Substitutions in a minibinder directed at MsrB

The binder covers a surface of peptide methionine sulfoxide reductase MsrB formed mostly by loops, with a few side chains contributed by strands. Aromatic and aliphatic groups lie there alongside arginines, acidic residues and exposed backbone. All complexes described here are computed models, and the outcomes drawn from them are predictions, not measurements.

Target sequence: MSSENPSKKTSPFERPTDDDLRGRLTDLQYQVTQQEGTERPFQNEFWDEKRDGLYVDVVSGEPLFSSRDKFDSGTGWPSFTRPVDPAHIVERKDNKLFMERIEVRSKNGDSHLGHLFPDGPAPTGLRYCINSASLRFIPRESLEAEGYGEYLELFE

Starting binder sequence: SKEEQFMAFMIKNYDFLKYILEEEGEEEAKKQFFYRLKAYGDFSEKEREKYFKEFLKMVEEALAQ

Predicted complex (target, then binder):
């Protein structure tokens, strides 16, 4: 894992240094995003969140998921059928369990988000099973004010 | 097959059941396991016990890594 480069000129989504992350993130957010921890099912911020809005990386702010792709999976974690922008997602093999799984990470934040499963609903058949502690939620009505106005079209 | 049904069950439920096992104990994990398994097929008592033991083994092997 490389150090953050403070002289980046054009990237809108930047990964802070590890020291900055320890100071900015809650212990749970750090454990999840940086140490691949898993949070409590049915007792996390967004498992039952229903408002229209955008889910961004708590580390870098990069857009990851939309409420329009969110569904109730019954698993106790927020679940999505697809990301808002595949360019912000990294998928990698994870061979730590009884089966090969696909870990999902953010591209720019390099945050652990969760895992991808093939048991989701139409239209994609996919379930992105994501930890709430990796996400910050921006309600639809706040998108313009927070600099995410280009994502208002997701809610038309 | 029962094995295919069990694997689909594990794909969806493993993380939840592992959390329950670690935080609530084996008795509660078994209760939740049997309850949720009903959605995946008609398993006999012998089959349910077999697959619960397989689940415990999966958790044990994961911790050994």
């Amino acid at each position: 894992m490389s150090s953050e480069n403070p002289s980046k000129k054009t990237s809108p989504f930047e990964r802070p240094t590890d020291d900055d992350l320890r100071g900015r993130l809650t212990d749970l957010q750090y454990q999840v995003t940086q140490q691949e921890g898993t949070e409590r099912p049915f007792q996390n911020e967004f498992w039952d969140e229903k408002r229209d809005g955008l889910y961004v990386d708590v580390v870098s702010g990069e857009p990851l998921f939309s409420s329009r792709d969110k569904f109730d999976s019954g698993t106790g974690w927020p679940s999505f059928t697809r990301p808002v922008d595949p360019a912000h997602i990294v998928e990698r093999k994870d061979n730590k369990l009884f089966m090969e799984r696909i870990e999902v990470r953010s591209k720019n934040g390099d945050s652990h988000l969760g895992h991808l499963f093939p048991d989701g609903p139409a239209p994609t058949g996919l379930r992105y099973c994501i930890n709430s502690a990796s996400l910050r939620f921006i309600p639809r009505e706040s998108l313009e004010a927070e600099g995410y106005g280009e994502y208002l079209e997701l809610f038309e | 097959s029962k094995e295919e049904q069990f694997m689909a069950f594990m794909i969806k439920n493993y993380d939840f059941l592992k959390y329950i096992l670690e935080e609530e104990g084996e008795e509660e994990a078994k209760k939740q396991f049997f309850y949720r398994l009903k959605a995946y097929g008609d398993f006999s008592e012998k089959e349910r016990e077999k697959y619960f033991k397989e689940f415990l083994k999966m958790v044990e092997e994961a911790l050994a890594q």

The 65-residue binder meets this surface mainly through helix 1, which carries the positions from 7 to 24 discussed below. Each mutant is made from, and compared with, the best design so far, called the incumbent. Residues belong to the binder unless marked as the target's.

Mutant 1 carries K12N and F16W. K12 lies against target T75, D119 and R127, and F16 against target P41 and F42. Predicted affinity decreases sharply, and the mutant cannot be placed reliably. Asparagine may be too short or tryptophan too bulky, but the two effects are not separable.

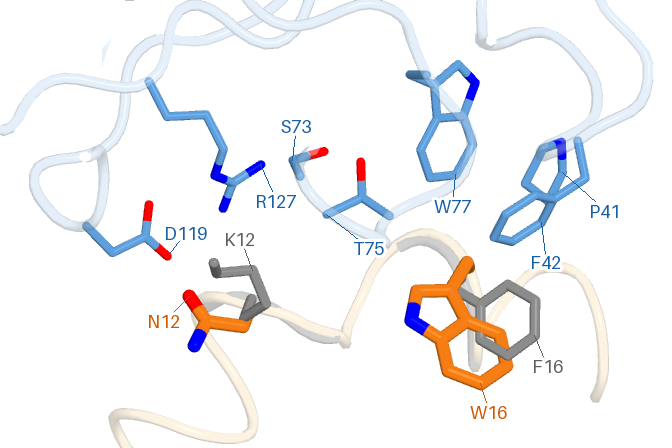
K12N and F16W on the earlier pose, with old side chains gray, new ones orange and target residues, including P41, F42, D119 and R127, blue. Dashes in these pictures mark polar contacts in a single prediction; a bond that most other predictions lack is treated as absent in the text.

Mutant 2 combines Y19I and Q65Y. Y19 rests on target R40 and P41, while the terminal Q65 grazes target K96. The ranking is essentially unchanged, and the starting design stays. I19 contacts target P41 and W77, Y65 remains peripheral, and K12 loses contact with target D119. A branched aliphatic group can apparently stand in for tyrosine at 19.

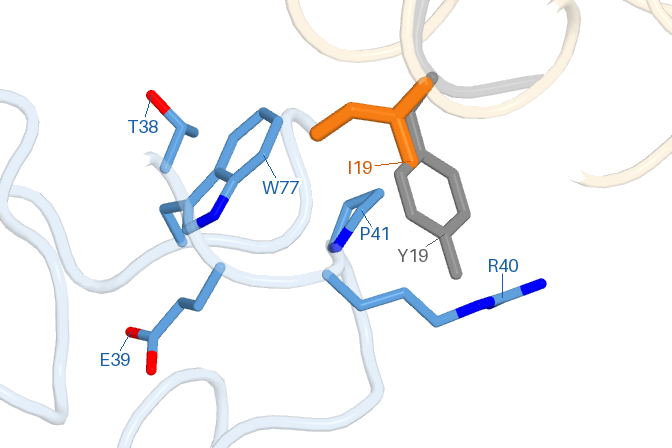
Y19I beside target R40, P41 and W77.

In mutant 3, F16D replaces the ring on target P41 and F42, and A62M enlarges a helix 3 residue at the edge of target L97. It ranks far worse, with no dependable binding mode. Placing a carboxylate against a nonpolar patch is the likelier cause.

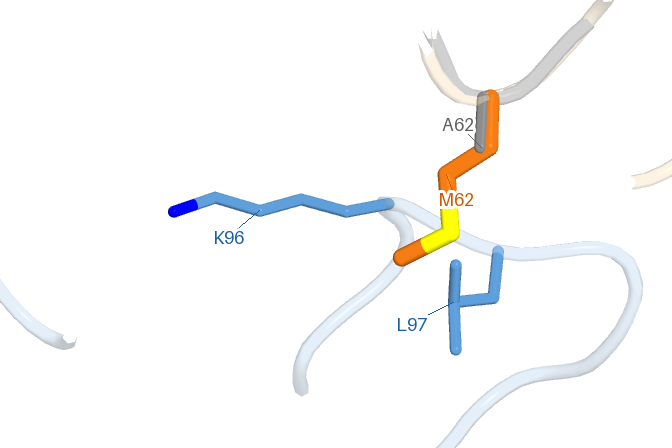
A62M on the earlier pose, near target K96 and L97.

Mutant 4 introduces Y19F, over target R40 and P41, and M58I, where helix 3 meets target F98. Predicted affinity increases, and this becomes the incumbent. Both new residues keep the same partners, so the contacts do not explain the gain. The hydroxyl at 19 seems dispensable, and isoleucine may lose less freedom than methionine on binding.

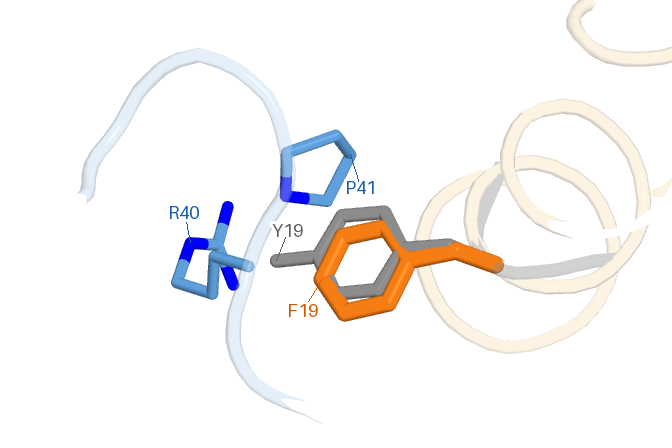
Y19F with target R40 and P41.

Mutant 5 pairs M7F with I11P. M7 touches target F98; I11 sits among target M99, F117 and D119, and its backbone hydrogen-bonds to target R127. The pair ranks far below the incumbent and has no clear placement. Proline lacks an amide hydrogen and probably distorts helix 1 within the interface.

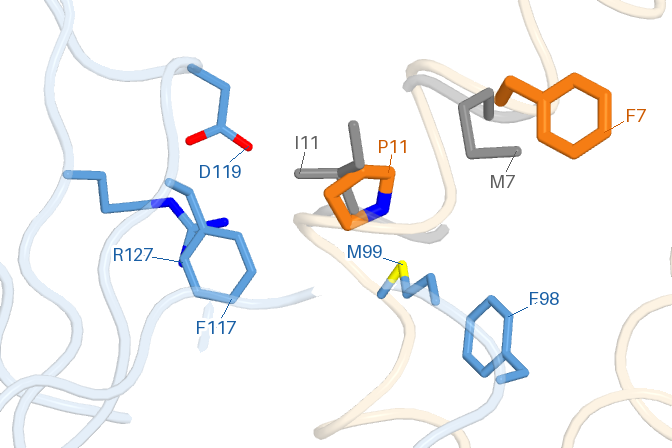
I11P and M7F with target F98, M99, F117 and R127.

F16Q and F19D make up mutant 6. F16 contacts target P41, F42 and W77 in the incumbent, and F19 contacts target R40 and P41. There is a large decrease in predicted affinity. The binder adopts a different pose in which neither new residue holds a contact, suggesting that these nonpolar groups anchor the helix around target P41.

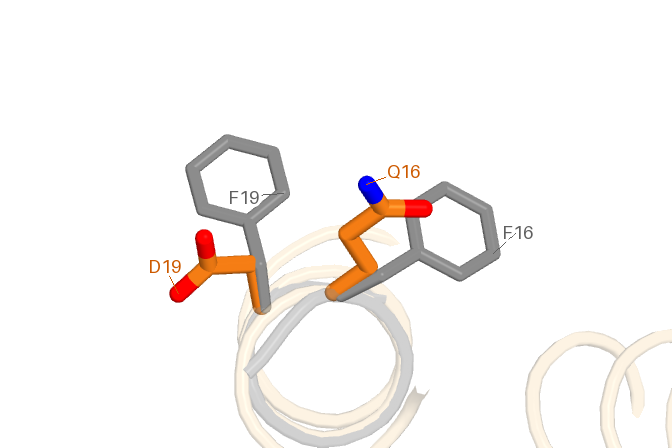
F16Q and F19D, with the old binder laid onto the new pose.

Mutant 7 carries D15L and I58L. D15 lies on target W77 and forms a salt bridge with target R101, while I58 touches target F98. It ranks much worse, and its position is uncertain. Leucine resembles aspartate in shape but cannot pair with arginine, a plausible cause, although I58L may contribute.

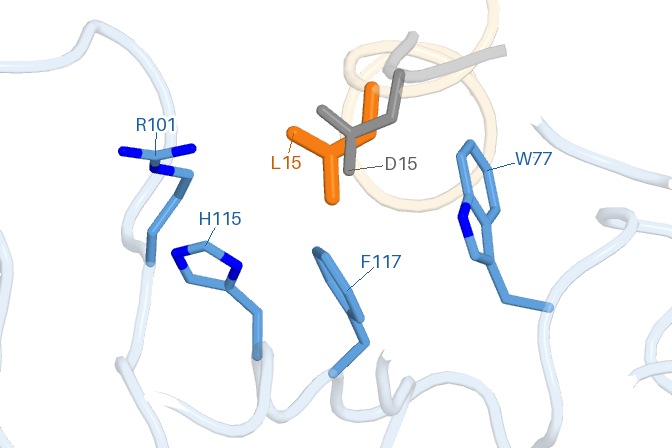
D15L near target W77, R101, H115 and F117.

In mutant 8, D15A removes the partner of target R101, and F19Q replaces the ring on target R40 and P41. Predicted affinity falls steeply, and no convincing complex emerges. The loss of the charge pair and of nonpolar surface could both matter.

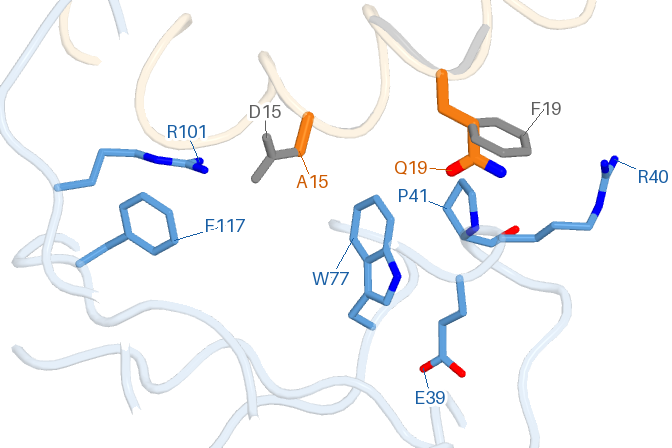
D15A and F19Q on the earlier pose, with target R40, P41, W77 and R101.

Mutant 9 changes two methionines that lie against target F98, through M7W and M10L. It ranks worse. Both replacements still reach target F98, but K12 loses contact with target R127, and Q65 loses a hydrogen bond to the backbone of target K96. The altered shapes may shift how the binder sits.

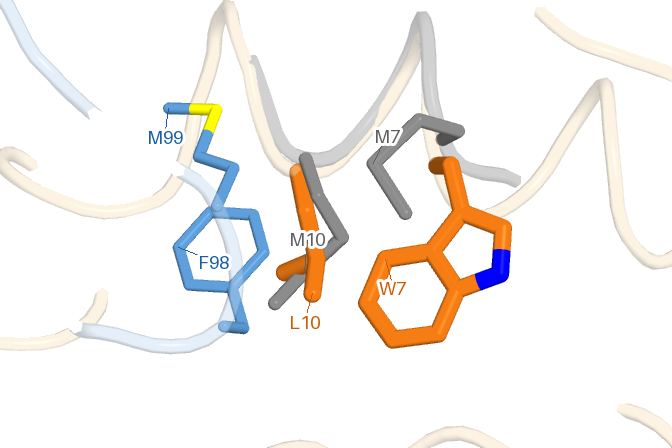
M7W and M10L beside target F98 and M99.

Mutant 10 combines I11L and E23R. I11 contacts target M99, F117 and D119, and E23 forms a salt bridge with target R40. Predicted affinity decreases greatly. L11 keeps target M99 and the backbone bond to target R127 but loses the other two partners, and R23 finds no lasting contact. A poorer fit at 11 and the reversed charge at 23 are both plausible causes.

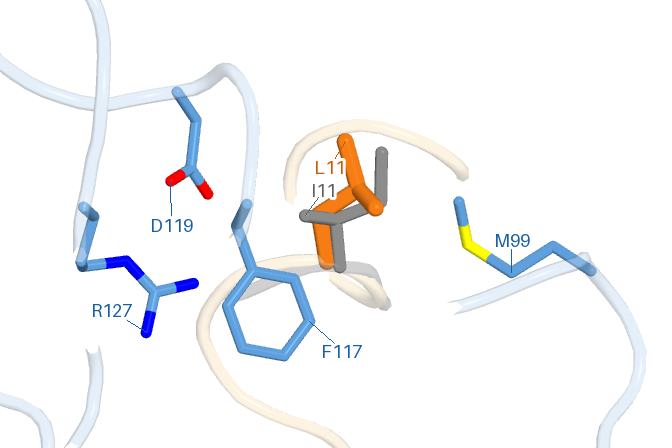
I11L among target M99, F117, D119 and R127.

Mutant 11 makes F19L, at target R40 and P41, together with I58K, at target F98. The ranking is far worse, and the binder has no well-defined pose. Lysine would bring charge into a nonpolar contact, and leucine may fit less well than the ring it replaces.

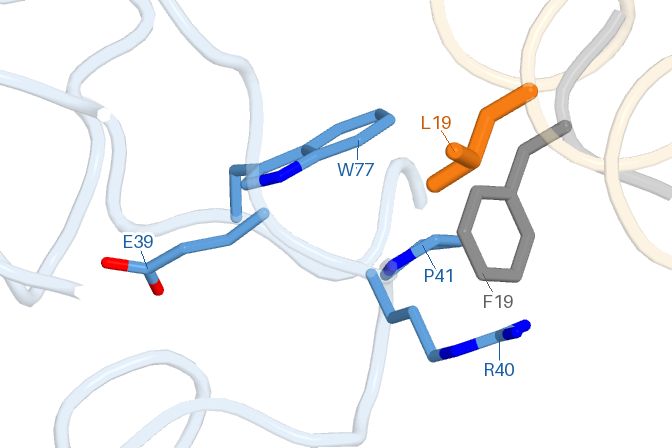
F19L near target E39, R40, P41 and W77.

Mutant 12 alters the same two contacts with F19H and I58V. Predicted affinity decreases. H19 still lies on target R40 and P41, V58 still meets target F98, and M7 gains target M99, so the contacts offer no clear explanation. The more polar ring and smaller aliphatic group may bury less nonpolar surface.

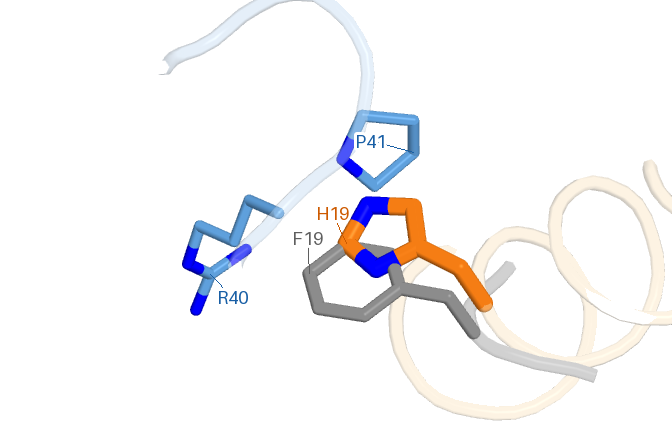
F19H with target R40 and P41.

Mutant 13 carries D15I and R36I. D15 pairs with target R101, and R36, in helix 2, hydrogen-bonds to the backbone of target G74. It ranks far worse and cannot be positioned with confidence. Isoleucine can make neither polar interaction, which probably accounts for the result.

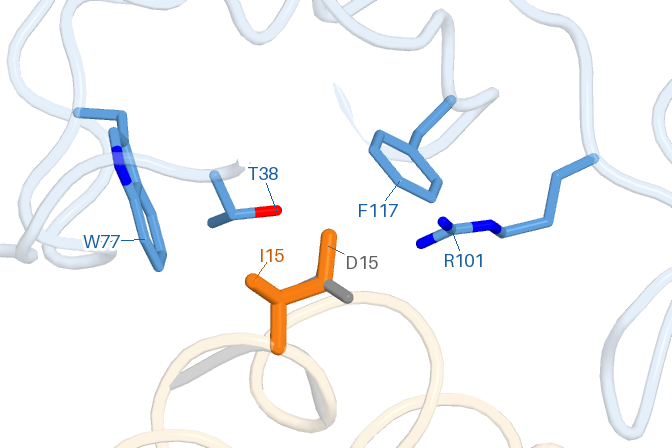
D15I on the earlier pose, with target T38, W77, R101 and F117.

In mutant 14, F19L and I58L put leucine in place of the ring on target R40 and P41 and the isoleucine on target F98. Predicted affinity drops sharply, again without a reliable pose. Both substitutions preserve nonpolar character, so shape appears to matter at one or both sites.

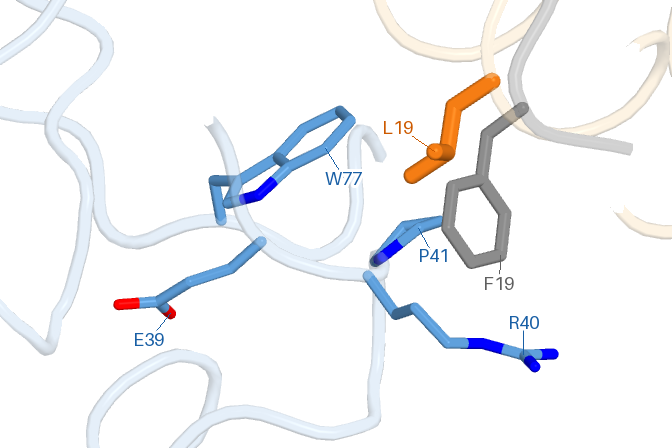
F19L alongside target E39, R40, P41 and W77.

Mutant 15 introduces K12R and Y14F. K12 touches target T75, D119 and the like-charged R127, while Y14 lies on target L97 and F98. It ranks better and becomes the incumbent. R12 keeps those neighbors and adds a salt bridge to target D119 and hydrogen bonds to the backbones of target S73 and D119. F14 retains the tyrosine's partners. The guanidinium's ability to bond in several directions is the likelier source of the gain, though Y14F may share in it.

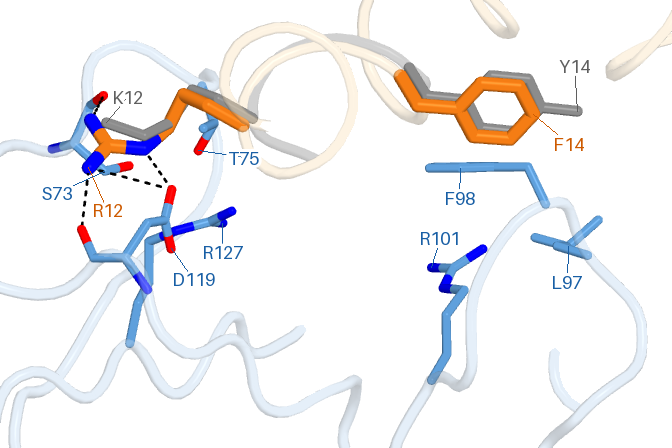
K12R and Y14F with target S73, T75, L97, F98, D119 and R127.

Mutant 16 pairs I11K, at target M99, F117 and D119, with F16W, at target P41 and F42. A large decrease in predicted affinity follows, and the placement is unresolved. Burying lysine may cost more than the nearby aspartate repays. F16W has now appeared in two poorly ranked mutants, though never alone.

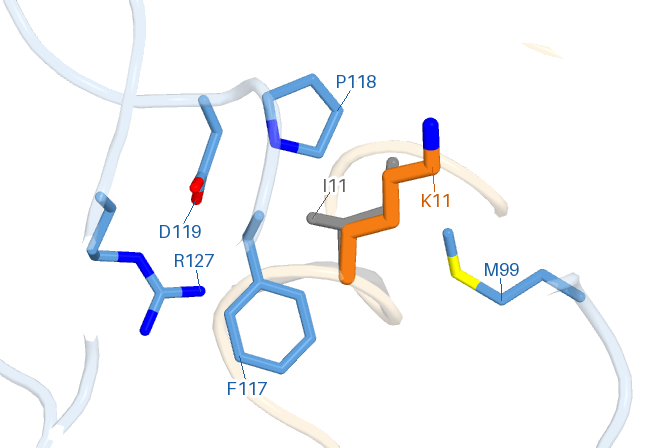
I11K on the earlier pose, near target M99, F117, D119 and R127.

Mutant 17 carries R12W and D15Y, replacing the salt-bridge partners of target D119 and R101, respectively. It ranks much worse and yields no trustworthy complex. The large rings cannot restore either charge pair and may also crowd the interface.

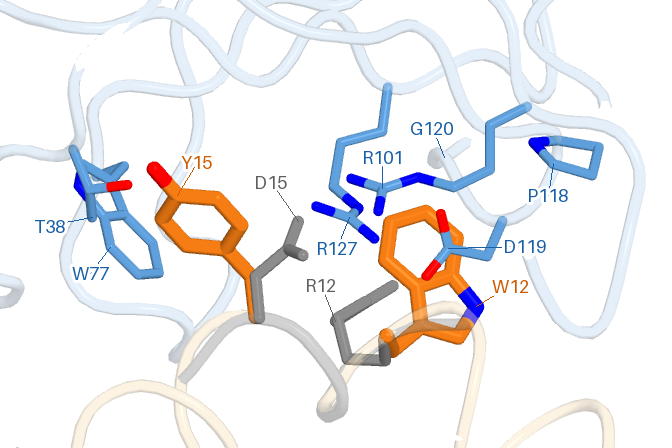
R12W and D15Y on the earlier pose, with target W77, R101, D119 and R127.

Mutant 18 combines F19Q and Q65W. F19 covers target R40 and P41, and Q65 touches target K96 and hydrogen-bonds to its backbone. Predicted affinity decreases steeply. Both new residues keep these neighbors, but the hydrogen bond is lost. Glutamine is probably a poorer cover for proline than a phenyl ring, although the terminal change may add to the loss.

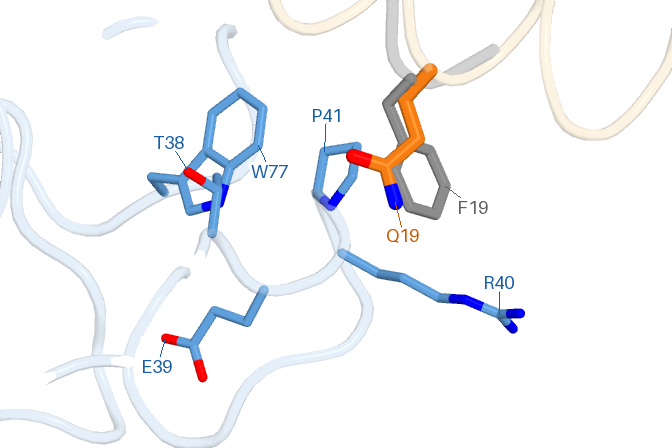
F19Q near target E39, R40, P41 and W77.

Mutant 19 makes N13F and E24D. N13 has no persistent contact with the target, and E24 only brushes target R40. Predicted affinity increases, and both substitutions are kept. F13 lies against target G74 and T75, D24 forms a salt bridge with target R40, and F19 also reaches target E39. The ring may benefit from the backbone left exposed at glycine, and the shorter acid may be better placed for pairing; their shares are unknown.

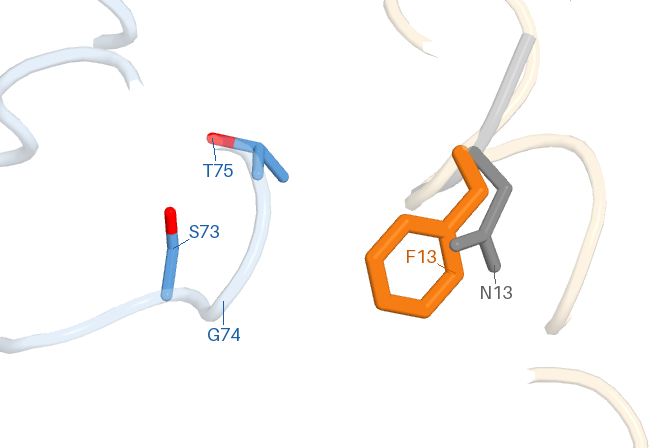
N13F beside target S73, G74 and T75.

Mutant 19 is the best design overall. It carries K12R, N13F, Y14F, Y19F, E24D and M58I, ranks far better than the start, and has a confidently modelled interface.

Final binder sequence: SKEEQFMAFMIRFFDFLKFILEEDGEEEAKKQFFYRLKAYGDFSEKEREKYFKEFLKIVEEALAQ

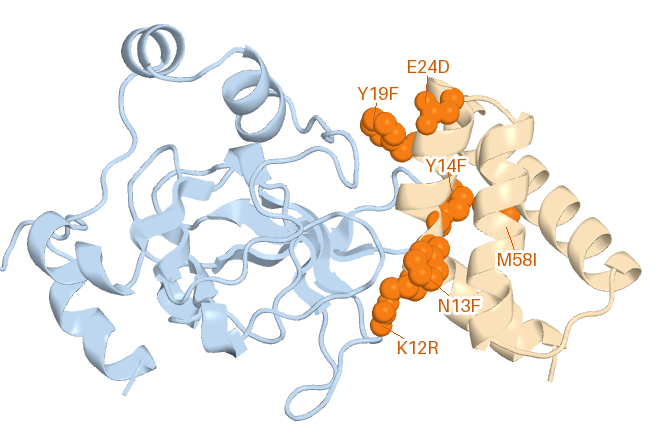
The whole final complex, with the target pale blue, the binder pale orange and side chains that differ from the start as orange spheres.

The predictions favor a helix that matches the target's charges and fits its nonpolar patches closely, although paired substitutions leave each individual preference an inference. The favored charges are arginine at 12 for target D119 and nearby backbone, aspartate at 15 for target R101, and an acid at 23 or 24 for target R40. R36 adds a hydrogen bond to the backbone of target G74. For packing, the models favor isoleucine at 11 against target M99 and F117, phenylalanines at 16 and 19 around target P41, and phenylalanine at 13 over target G74 and T75. M7, M10, F14 and I58 together surround target F98.

The predictions disfavor removing the acid at 15, placing proline or lysine at 11, and putting small polar or charged groups at 16 and 19. Nonpolar character alone does not appear sufficient: isoleucine seems tolerated at 19, yet mutants with leucine at 10, 11, 19 or 58, or tryptophan at 7, 12 or 16, all rank worse.